How does a binder hold on to a site that is part grease and part bare backbone? That was the problem posed by a tail assembly chaperone from Bacillota. Its helices offered methionine, leucine and tryptophan among polar and acidic neighbours, while a short loop between them offered mostly peptide groups, which need well-placed hydrogen-bond partners.

The target sequence was: MSYYPIELDKVRNFKYGMKALSLIEKKFKKPIAEIEAMQTGALSMEEYSVIMWAGLQHEDKDLTPDKVMELIDEHSSLMEATKIMWEALNSVFKTGEETGETKEKNK

The starting binder was this nanobody: EVQLVESGGGLVQTGGSLRLSCTASGSSSSIRPMGWYRQVPGTQYELVAGITSSGSTKYEDSVKGRFTISRDNAKNTLYLQMNSLKPEDTGMYYCAGGNSVTGQPSWGQGTQVTVSS

A model of the two together, with the target as the first chain:
């Protein structure tokens, strides 16, 4: 039970469930594992806009990738938004293998 | 924890050149600098150039033919050679790279590039 809040026009939450991941793969037209930029962090702004939108869409179906980037520019910053976005993604992809830490909570 | 350190920015006249460098600083060598971003005044951030682990390069359309990204793996250093600079290239340039421990990108503090007419 994890959520990843970002302060925009209001507090919104990143969530990368199966639907969000499907939206990302649909927009990139390839499986996430084949998107090299996801492994390096050298994403274009267009790529960031899609990934961030996919993670926020569950709370607000009227959001678009362009609107999300406008909200980040107005209320936050690229660096803050990418930090929170990647924390949310890492909770799903488990880039370290430490899901079994004695104190971890989302099993 | 580990920081990317950019250098090579400055003030240059239109048509001039600069070479930016970005080196991983600190105790961890697991961070690999992979891309350059800029924030041009009045616009959102943009990826200027990126290079993949396989060596494939990617450039923003407005810089193709003028900028060259390269990487020295032995020095863990990323370079951006900027030629034929224009006033619209003015901005803060940030290096970004992957952090294999946390999975999130590490960002440098930025280096200012100012191109005067």
């Amino acid at each position: 039970m994890s959520y990843y809040p970002i302060e925009l026009d209001k507090v919104r939450n990143f969530k990368y469930g199966m639907k969000a991941l499907s939206l990302i793969e649909k927009k990139f037209k390839k499986p996430i594992a084949e998107i090299e930029a996801m492994q390096t962090g050298a994403l274009s702004m267009e790529e960031y806009s899609v990934i961030m939108w996919a993670g926020l869409q569950h709370e607000d179906k009227d959001l678009t990738p362009d609107k999300v980037m406008e909200l980040i520019d107005e209320h936050s910053s690229l660096m803050e938004a990418t930090k929170i976005m990647w924390e949310a993604l890492n909770s799903v992809f488990k880039t370290g293998e430490e899901t079994g830490e004695t104190k971890e909570k989302n099993k | 924890e580990v920081q990317l350190v950019e250098s090579g920015g400055g003030l240059v006249q239109t048509g001039g050149s600069l070479r930016l460098s970005c080196t991983a600083s600190g105790s961890s060598s697991s961070i690999r600098p992979m891309g350059w971003y800029r924030q041009v005044p009045g616009t959102q951030y943009e990826l200027v150039a990126g290079i993949t682990s396989s060596g494939s390069t990617k450039y923003e359309d407005s810089v193709k033919g003028r900028f060259t990204i390269s990487r020295d793996n032995a020095k863990n250093t990323l370079y951006l050679q900027m030629n034929s600079l224009k006033p619209e290239d003015t901005g803060m340039y940030y290096c970004a790279g992957g952090n294999s421990v946390t999975g999130q990108p590490s960002w440098g503090q930025g280096t200012q590039v100012t191109v005067s007419s």

Residues are numbered sequentially along each chain, not by an antibody scheme. All the structures and outcomes here were predicted by computer, and none was tested at the bench.

At the start, the binder's framework supplied much of the contact. Its Tyr37 and Leu47 lay against the target loop, while Tyr45, Tyr94 and Trp107 together covered target Met45, Leu78 and Met79. From the CDRs, Met34 and Gly98 met target Thr40, Lys58 paired with target Glu47, and Gln104 and Pro105 rested on target Trp86. Each candidate was made from the best design so far, which we'll call the reference.

Owing to Pro105→His, in CDR3, the modelled complex strengthened greatly. Histidine lay against target Trp86, as proline had, while binder Gln104 lost its contact with that tryptophan. A flat ring with polar nitrogens may have suited this spot better than proline's saturated ring. This candidate became the reference.

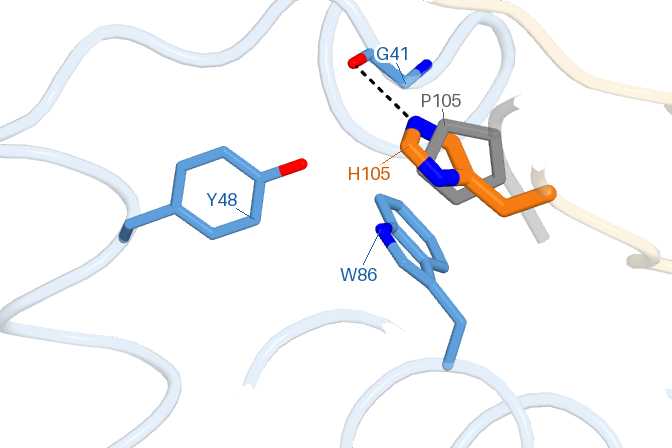
Pro105→His beside target Gly41, Tyr48 and Trp86, with the old side chain in gray, the new one in orange and target residues in blue. In every panel, a dashed line is a polar contact in that particular model; the discussion ignores those that don't recur across predictions.

Against that reference, the Ser53→Arg candidate roughly tied on predicted affinity. This CDR2 serine only grazed target Thr40, and arginine did no more, so the added length and charge apparently found no partner. Serine stayed.

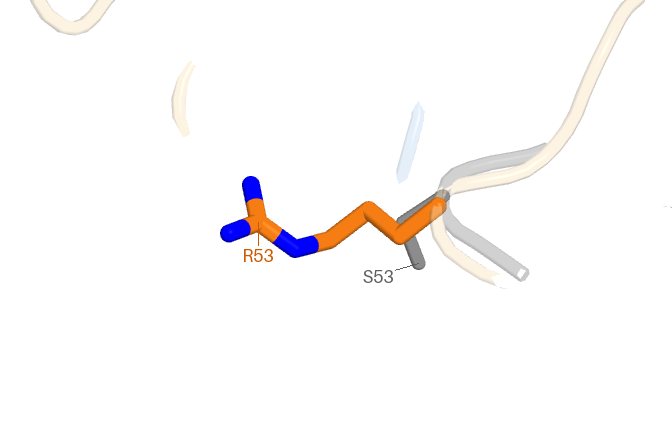
Ser53→Arg, with no target residue near enough to be drawn.

His105→Leu rendered the binder far less potent in the prediction. Where histidine had rested on target Trp86, leucine left the binder without a reliable placement, so its contacts could not be interpreted. Greasiness alone seemed insufficient here, and histidine was kept.

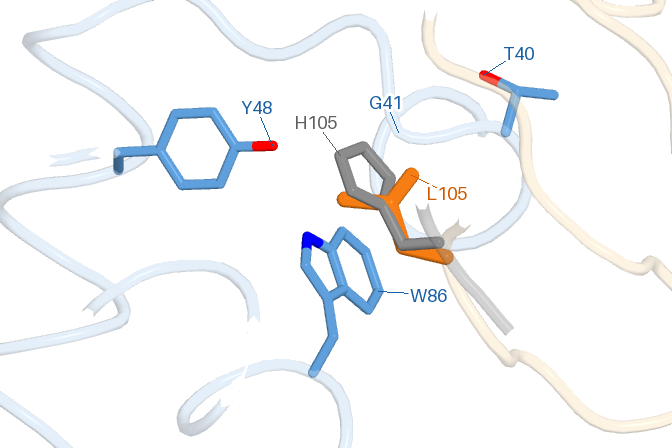
His105→Leu with target Thr40, Gly41, Tyr48 and Trp86.

Introduced into CDR3, Gly103→Val was a setback for computed binding. Glycine had just brushed target Trp86 and Asn90, whereas valine pressed against both and against Phe93. Binder Gln44 also gained a hydrogen bond to target Asp73, and binder Ser100 met target Gln39. Those gains did not explain the result; perhaps a branched residue strained a loop that relied on glycine's flexibility. The mutation was dropped.

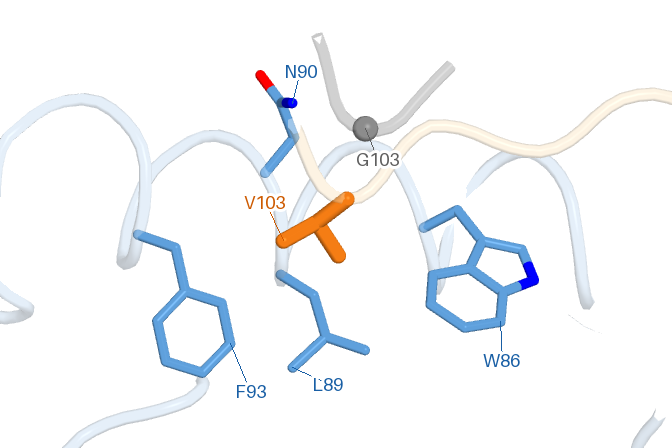
Gly103→Val with target Trp86, Leu89, Asn90 and Phe93.

With Thr52→Asn, in CDR2, the complex was predicted to hold about as well as before. Threonine had leaned on target Glu36, and the asparagine amide hydrogen-bonded to it instead. Elsewhere, the backbone of binder Thr102 lost its hydrogen bond to target Asn90. The changes may have cancelled out, and the reference stood.

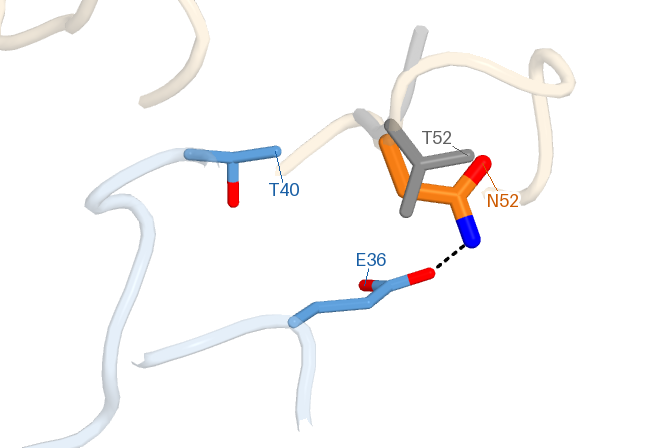
Thr52→Asn with target Glu36 and Thr40.

Against the reference, the His105→Ile candidate lost heavily on predicted affinity. Histidine's contact with target Trp86 gave way to an uncertain binding arrangement, just as with leucine. Since proline had also fared poorly, the likely lesson was that this position needed histidine's aromatic character, its polarity, or both. Histidine remained.

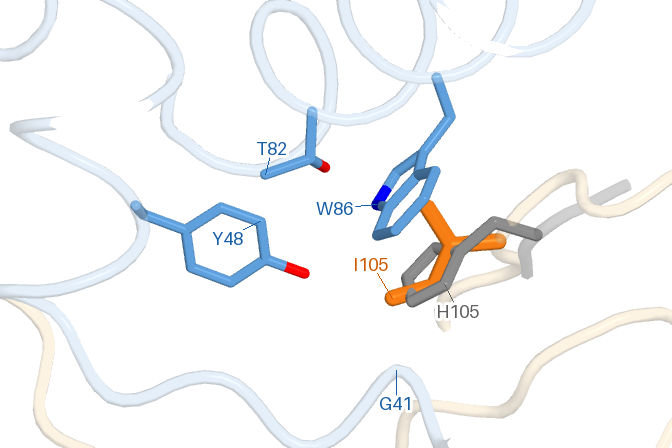
His105→Ile with target Gly41, Tyr48, Thr82 and Trp86.

Gly50→Gln, in CDR2, rendered the modelled binder much less potent. Glutamine pressed on target Ala42, which glycine had scarcely reached. But binder Tyr37 lost its hydrogen bond to the target's Gly41 backbone and its packing against Leu43, and binder Lys58 lost its bond to the target's Ala42 backbone. The new side chain probably wedged the loop away from its partners, and it was not kept.

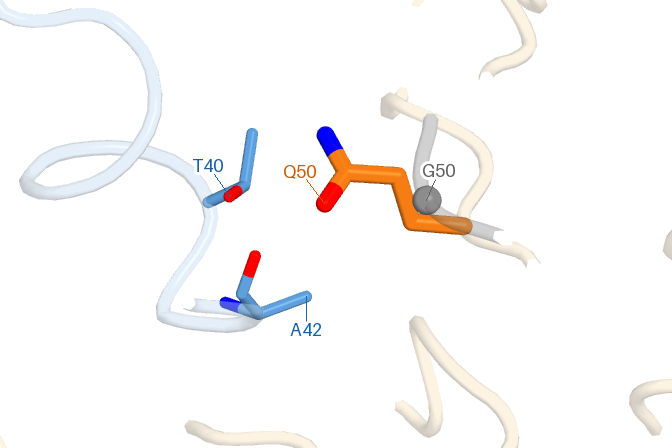
Gly50→Gln with target Thr40 and Ala42.

Introduced into this binder, Gly103→Asn set predicted binding back. Asparagine made fuller contact with target Asn90, and binder Gln44 gained a hydrogen bond to target Asp73. However, binder Tyr37 came away from target Tyr48, and the backbone of binder Thr102 lost its bond to Asn90. A polar replacement had now failed alongside a greasy one, suggesting that glycine itself mattered. It stayed.

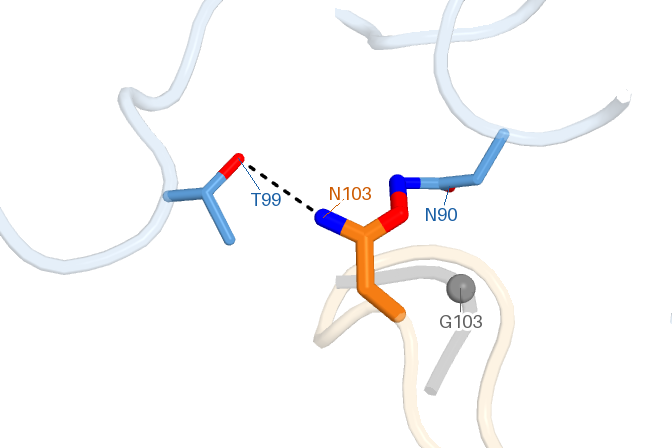
Gly103→Asn with target Asn90 and Thr99.

Owing to Gly98→Asp, in CDR3, the computed complex weakened. In the reference this glycine only skimmed target Thr40, and aspartate found no lasting contact. A hydrogen bond to target Asn90 merely moved from the binder's Thr102 backbone to that of Gly103. A short acidic side chain may have lost some hydration without gaining a partner. The reference was unchanged.

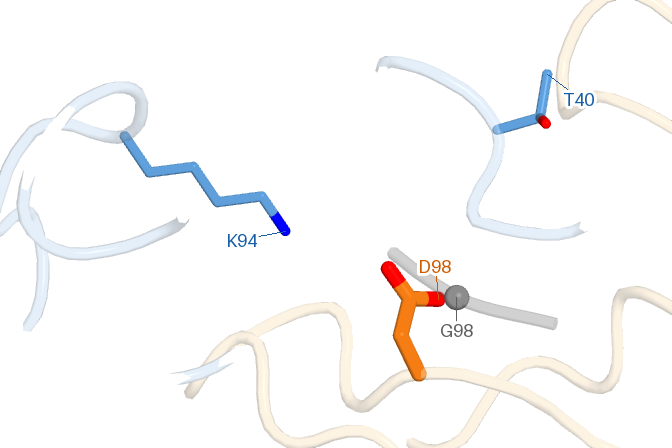
Gly98→Asp with target Thr40 and Lys94.

Next door, the Gly97→Phe candidate lost to the reference on predicted affinity. Glycine had lightly touched target Thr40; phenylalanine made no stable contact, and the binder shifted. Its Met34 slid from target Thr40 to Gly41, and its Tyr37 lost both the bond to the Gly41 backbone and the packing against target Leu43. There seemed to be no room for the ring in the original arrangement, and glycine was retained.

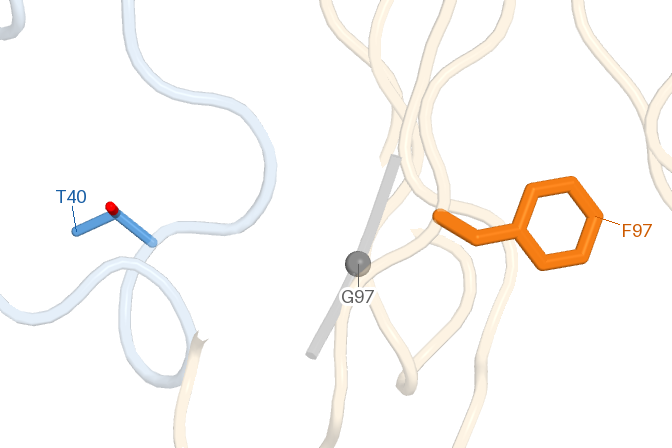
Gly97→Phe with target Thr40.

Lys58→Arg, in CDR2, rendered the binder more potent in the prediction. Both residues formed a salt bridge with target Glu47 and a hydrogen bond to the target's Ala42 backbone, so the contacts alone did not explain the gain. Arginine's broad guanidinium group may have served both partners with better geometry. This candidate, carrying His105 and Arg58, became the reference.

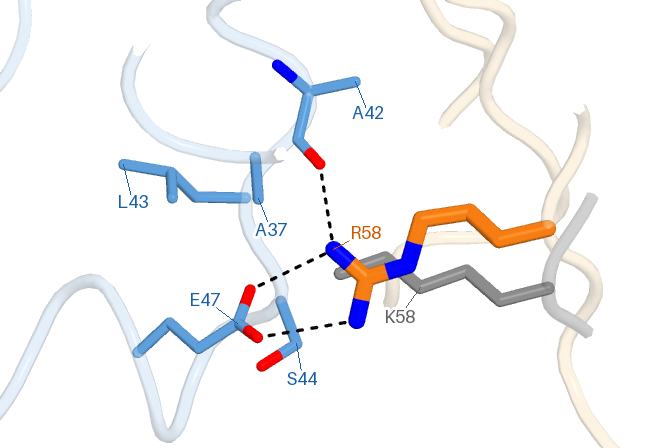
Lys58→Arg with target Ala37, Ala42, Leu43, Ser44 and Glu47.

Introduced into that binder, Gly98→Arg was a large improvement for predicted binding. The glycine had no persistent contact by then. Arginine hydrogen-bonded to the target backbone at Met38 and Gln39, lay along Thr40, Gly41 and Trp86, and also bonded to Asn90. The backbone of binder Gly103 gained a bond to Asn90 too. Unlike aspartate, arginine apparently had the reach and the donor groups to tie these parts of the site together. It joined the reference.

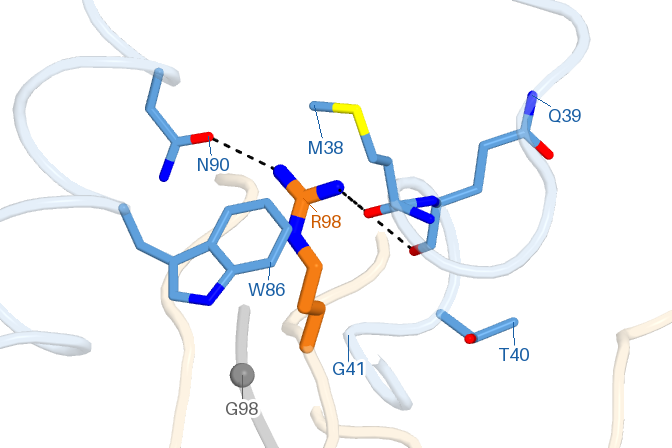
Gly98→Arg with target Met38, Gln39, Thr40, Gly41, Trp86 and Asn90.

Owing to Arg58→Glu, the modelled complex weakened sharply. The salt bridge to target Glu47 gave way to neighbouring negative charges, the bond to the target's Ala42 backbone disappeared, and binder Leu47 lost contact with Ala42. Binder Tyr37 did gain contact with target Tyr48, but repulsion and the lost bonds probably outweighed that. Arginine stayed.

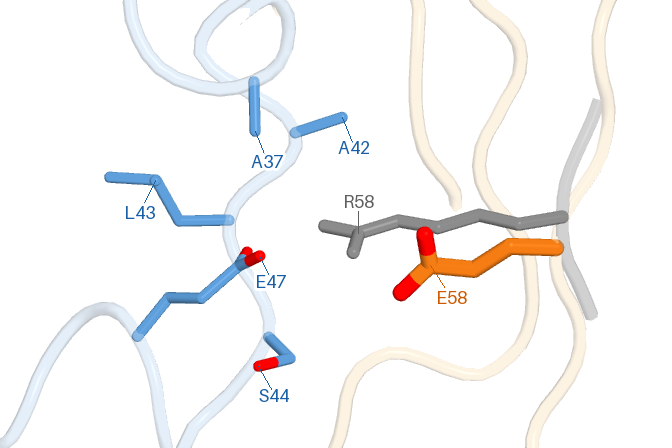
Arg58→Glu with target Ala37, Ala42, Leu43, Ser44 and Glu47.

Against the reference, the Met34→Asn candidate fell far behind on predicted affinity. This CDR1 residue still touched target Thr40 and now hydrogen-bonded to its backbone. Binder Tyr37, Leu47 and Thr52 gained contacts, but binder Tyr45 left target Met79 and binder Arg98 left target Gly41. The new bond may have been poor compensation for methionine's pliable, nonpolar fit. Methionine was kept.

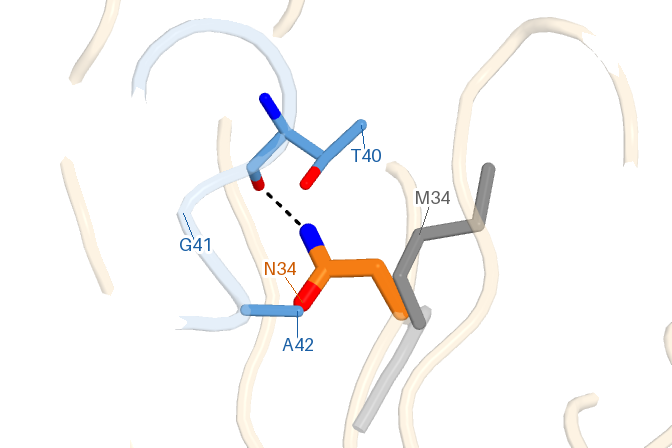
Met34→Asn with target Thr40, Gly41 and Ala42.

Gly103→Asn, now tried alongside Arg58 and Arg98, again rendered the modelled binder less potent. Its backbone bonded to target Asn90 just as glycine's had, so the contacts offered no explanation. A need for glycine's conformational freedom remained plausible, and the reference stood.

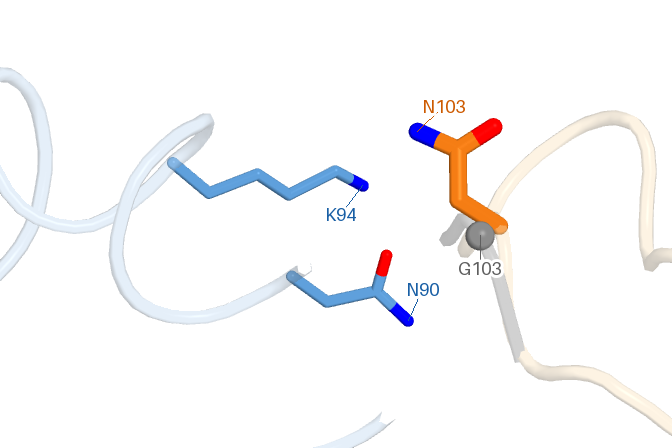
Gly103→Asn with target Asn90 and Lys94.

Introduced into CDR3, Thr102→Val was a setback for expected binding. A glancing contact with target Asn90 became an equally faint one with Lys94, and binder His105 lost a hydrogen bond it had been making to the target's Gly41 backbone. Valine is close to threonine in shape, so the missing hydroxyl may have helped to position CDR3. Threonine remained.

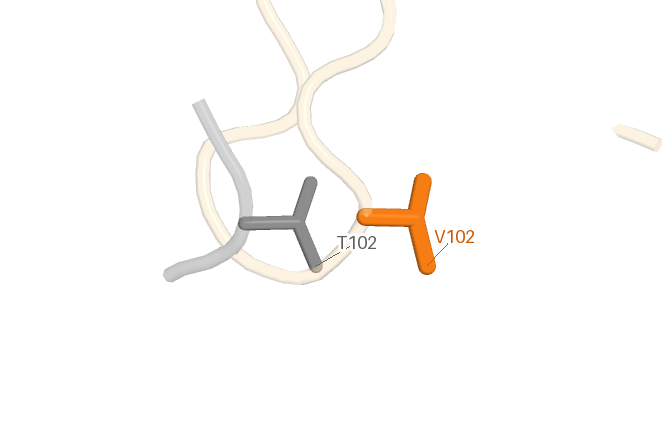
Gly-free side chains compared for Thr102→Val, with no target residue near enough to be drawn.

Owing to Gly35→Tyr, in CDR1, the predicted complex became much weaker. Glycine had hardly touched target Ala42, whereas tyrosine covered Thr40, Gly41 and Ala42 and bonded to the Gly41 backbone. Binder Thr52 also reached Thr40. Yet binder Met34, Tyr37 and Arg98 lost their packing against target Thr40, Leu43 and Gly41, respectively. The ring seemed to displace more useful contacts than it made, and it was discarded.

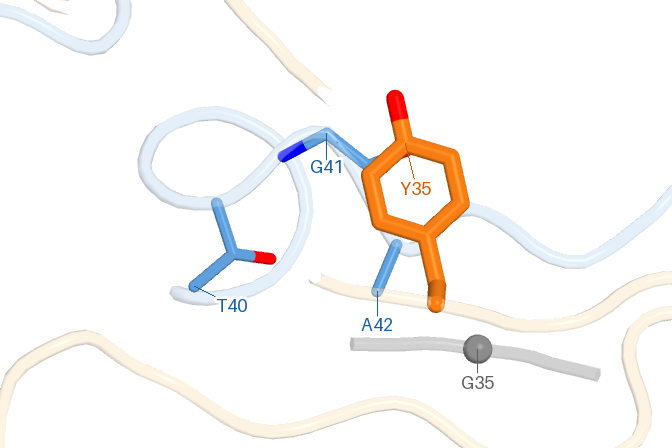
Gly35→Tyr with target Thr40, Gly41 and Ala42.

Against the reference, the Met34→Phe candidate lost by a wide margin on computed affinity. Phenylalanine spread beyond target Thr40 onto Gly41 and Ala42, and binder Thr52 gained contact with Thr40. Meanwhile, binder Tyr37, Leu47 and Arg98 lost their packing against target Leu43, Ala42 and Thr40, respectively. With both a rigid ring and a short amide disfavored, methionine's flexible, nonpolar chain looked like the better fit, and it stayed.

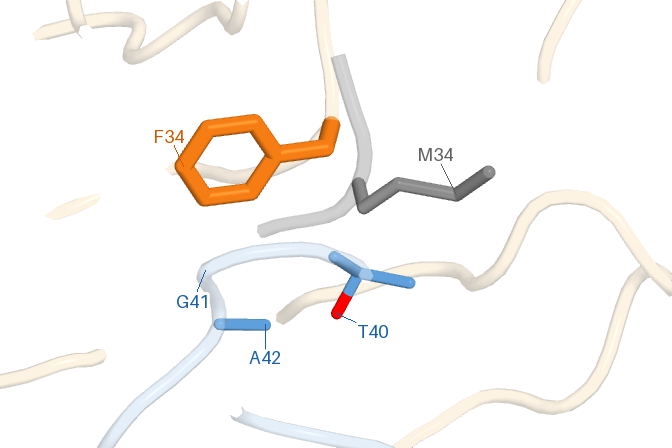
Met34→Phe with target Thr40, Gly41 and Ala42.

The best design overall therefore carried Lys58→Arg, Gly98→Arg and Pro105→His. It was predicted to bind far better than the starting nanobody, and its interface was modelled with confidence.

Its sequence was: EVQLVESGGGLVQTGGSLRLSCTASGSSSSIRPMGWYRQVPGTQYELVAGITSSGSTRYEDSVKGRFTISRDNAKNTLYLQMNSLKPEDTGMYYCAGRNSVTGQHSWGQGTQVTVSS

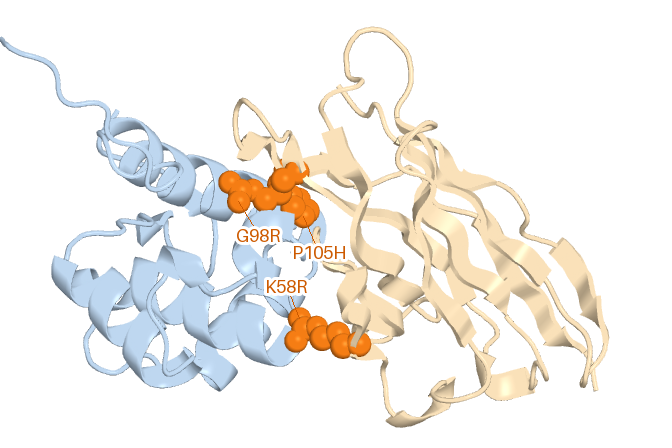
The whole final complex, with the target in pale blue, the binder in pale orange and the side chains that differ from the start as orange spheres.

So what did this target want? The design that the predictions favored had a largely aromatic framework face, with Tyr37, Tyr45, Tyr94 and Trp107 covering target Leu43, Met45, Leu78 and Met79, and Leu47 beside the target loop. Those binder residues were never varied, so their importance was inferred from contacts alone.

Around that face, the predictions favored side chains able to hydrogen-bond to target backbone while engaging a nearby side chain. At binder position 58, that meant a positive charge facing target Glu47, preferably arginine. At 98, it meant arginine reaching from the target's Met38 and Gln39 backbone across to Trp86 and Asn90. At 105, it meant histidine, which in the final complex rested on target Trp86 and bonded to Tyr48 and the Gly41 backbone. Methionine was preferred at 34 and threonine at 102, while the mutations tried at 52 and 53 made little difference.

The predictions argued against acidic residues at binder positions 58 and 98, aliphatic residues at 105, and added bulk in place of the glycines at 35, 50, 97 and 103. Above all, they disfavored new contacts that came at the cost of the binder's existing fit against target Thr40 through Leu43.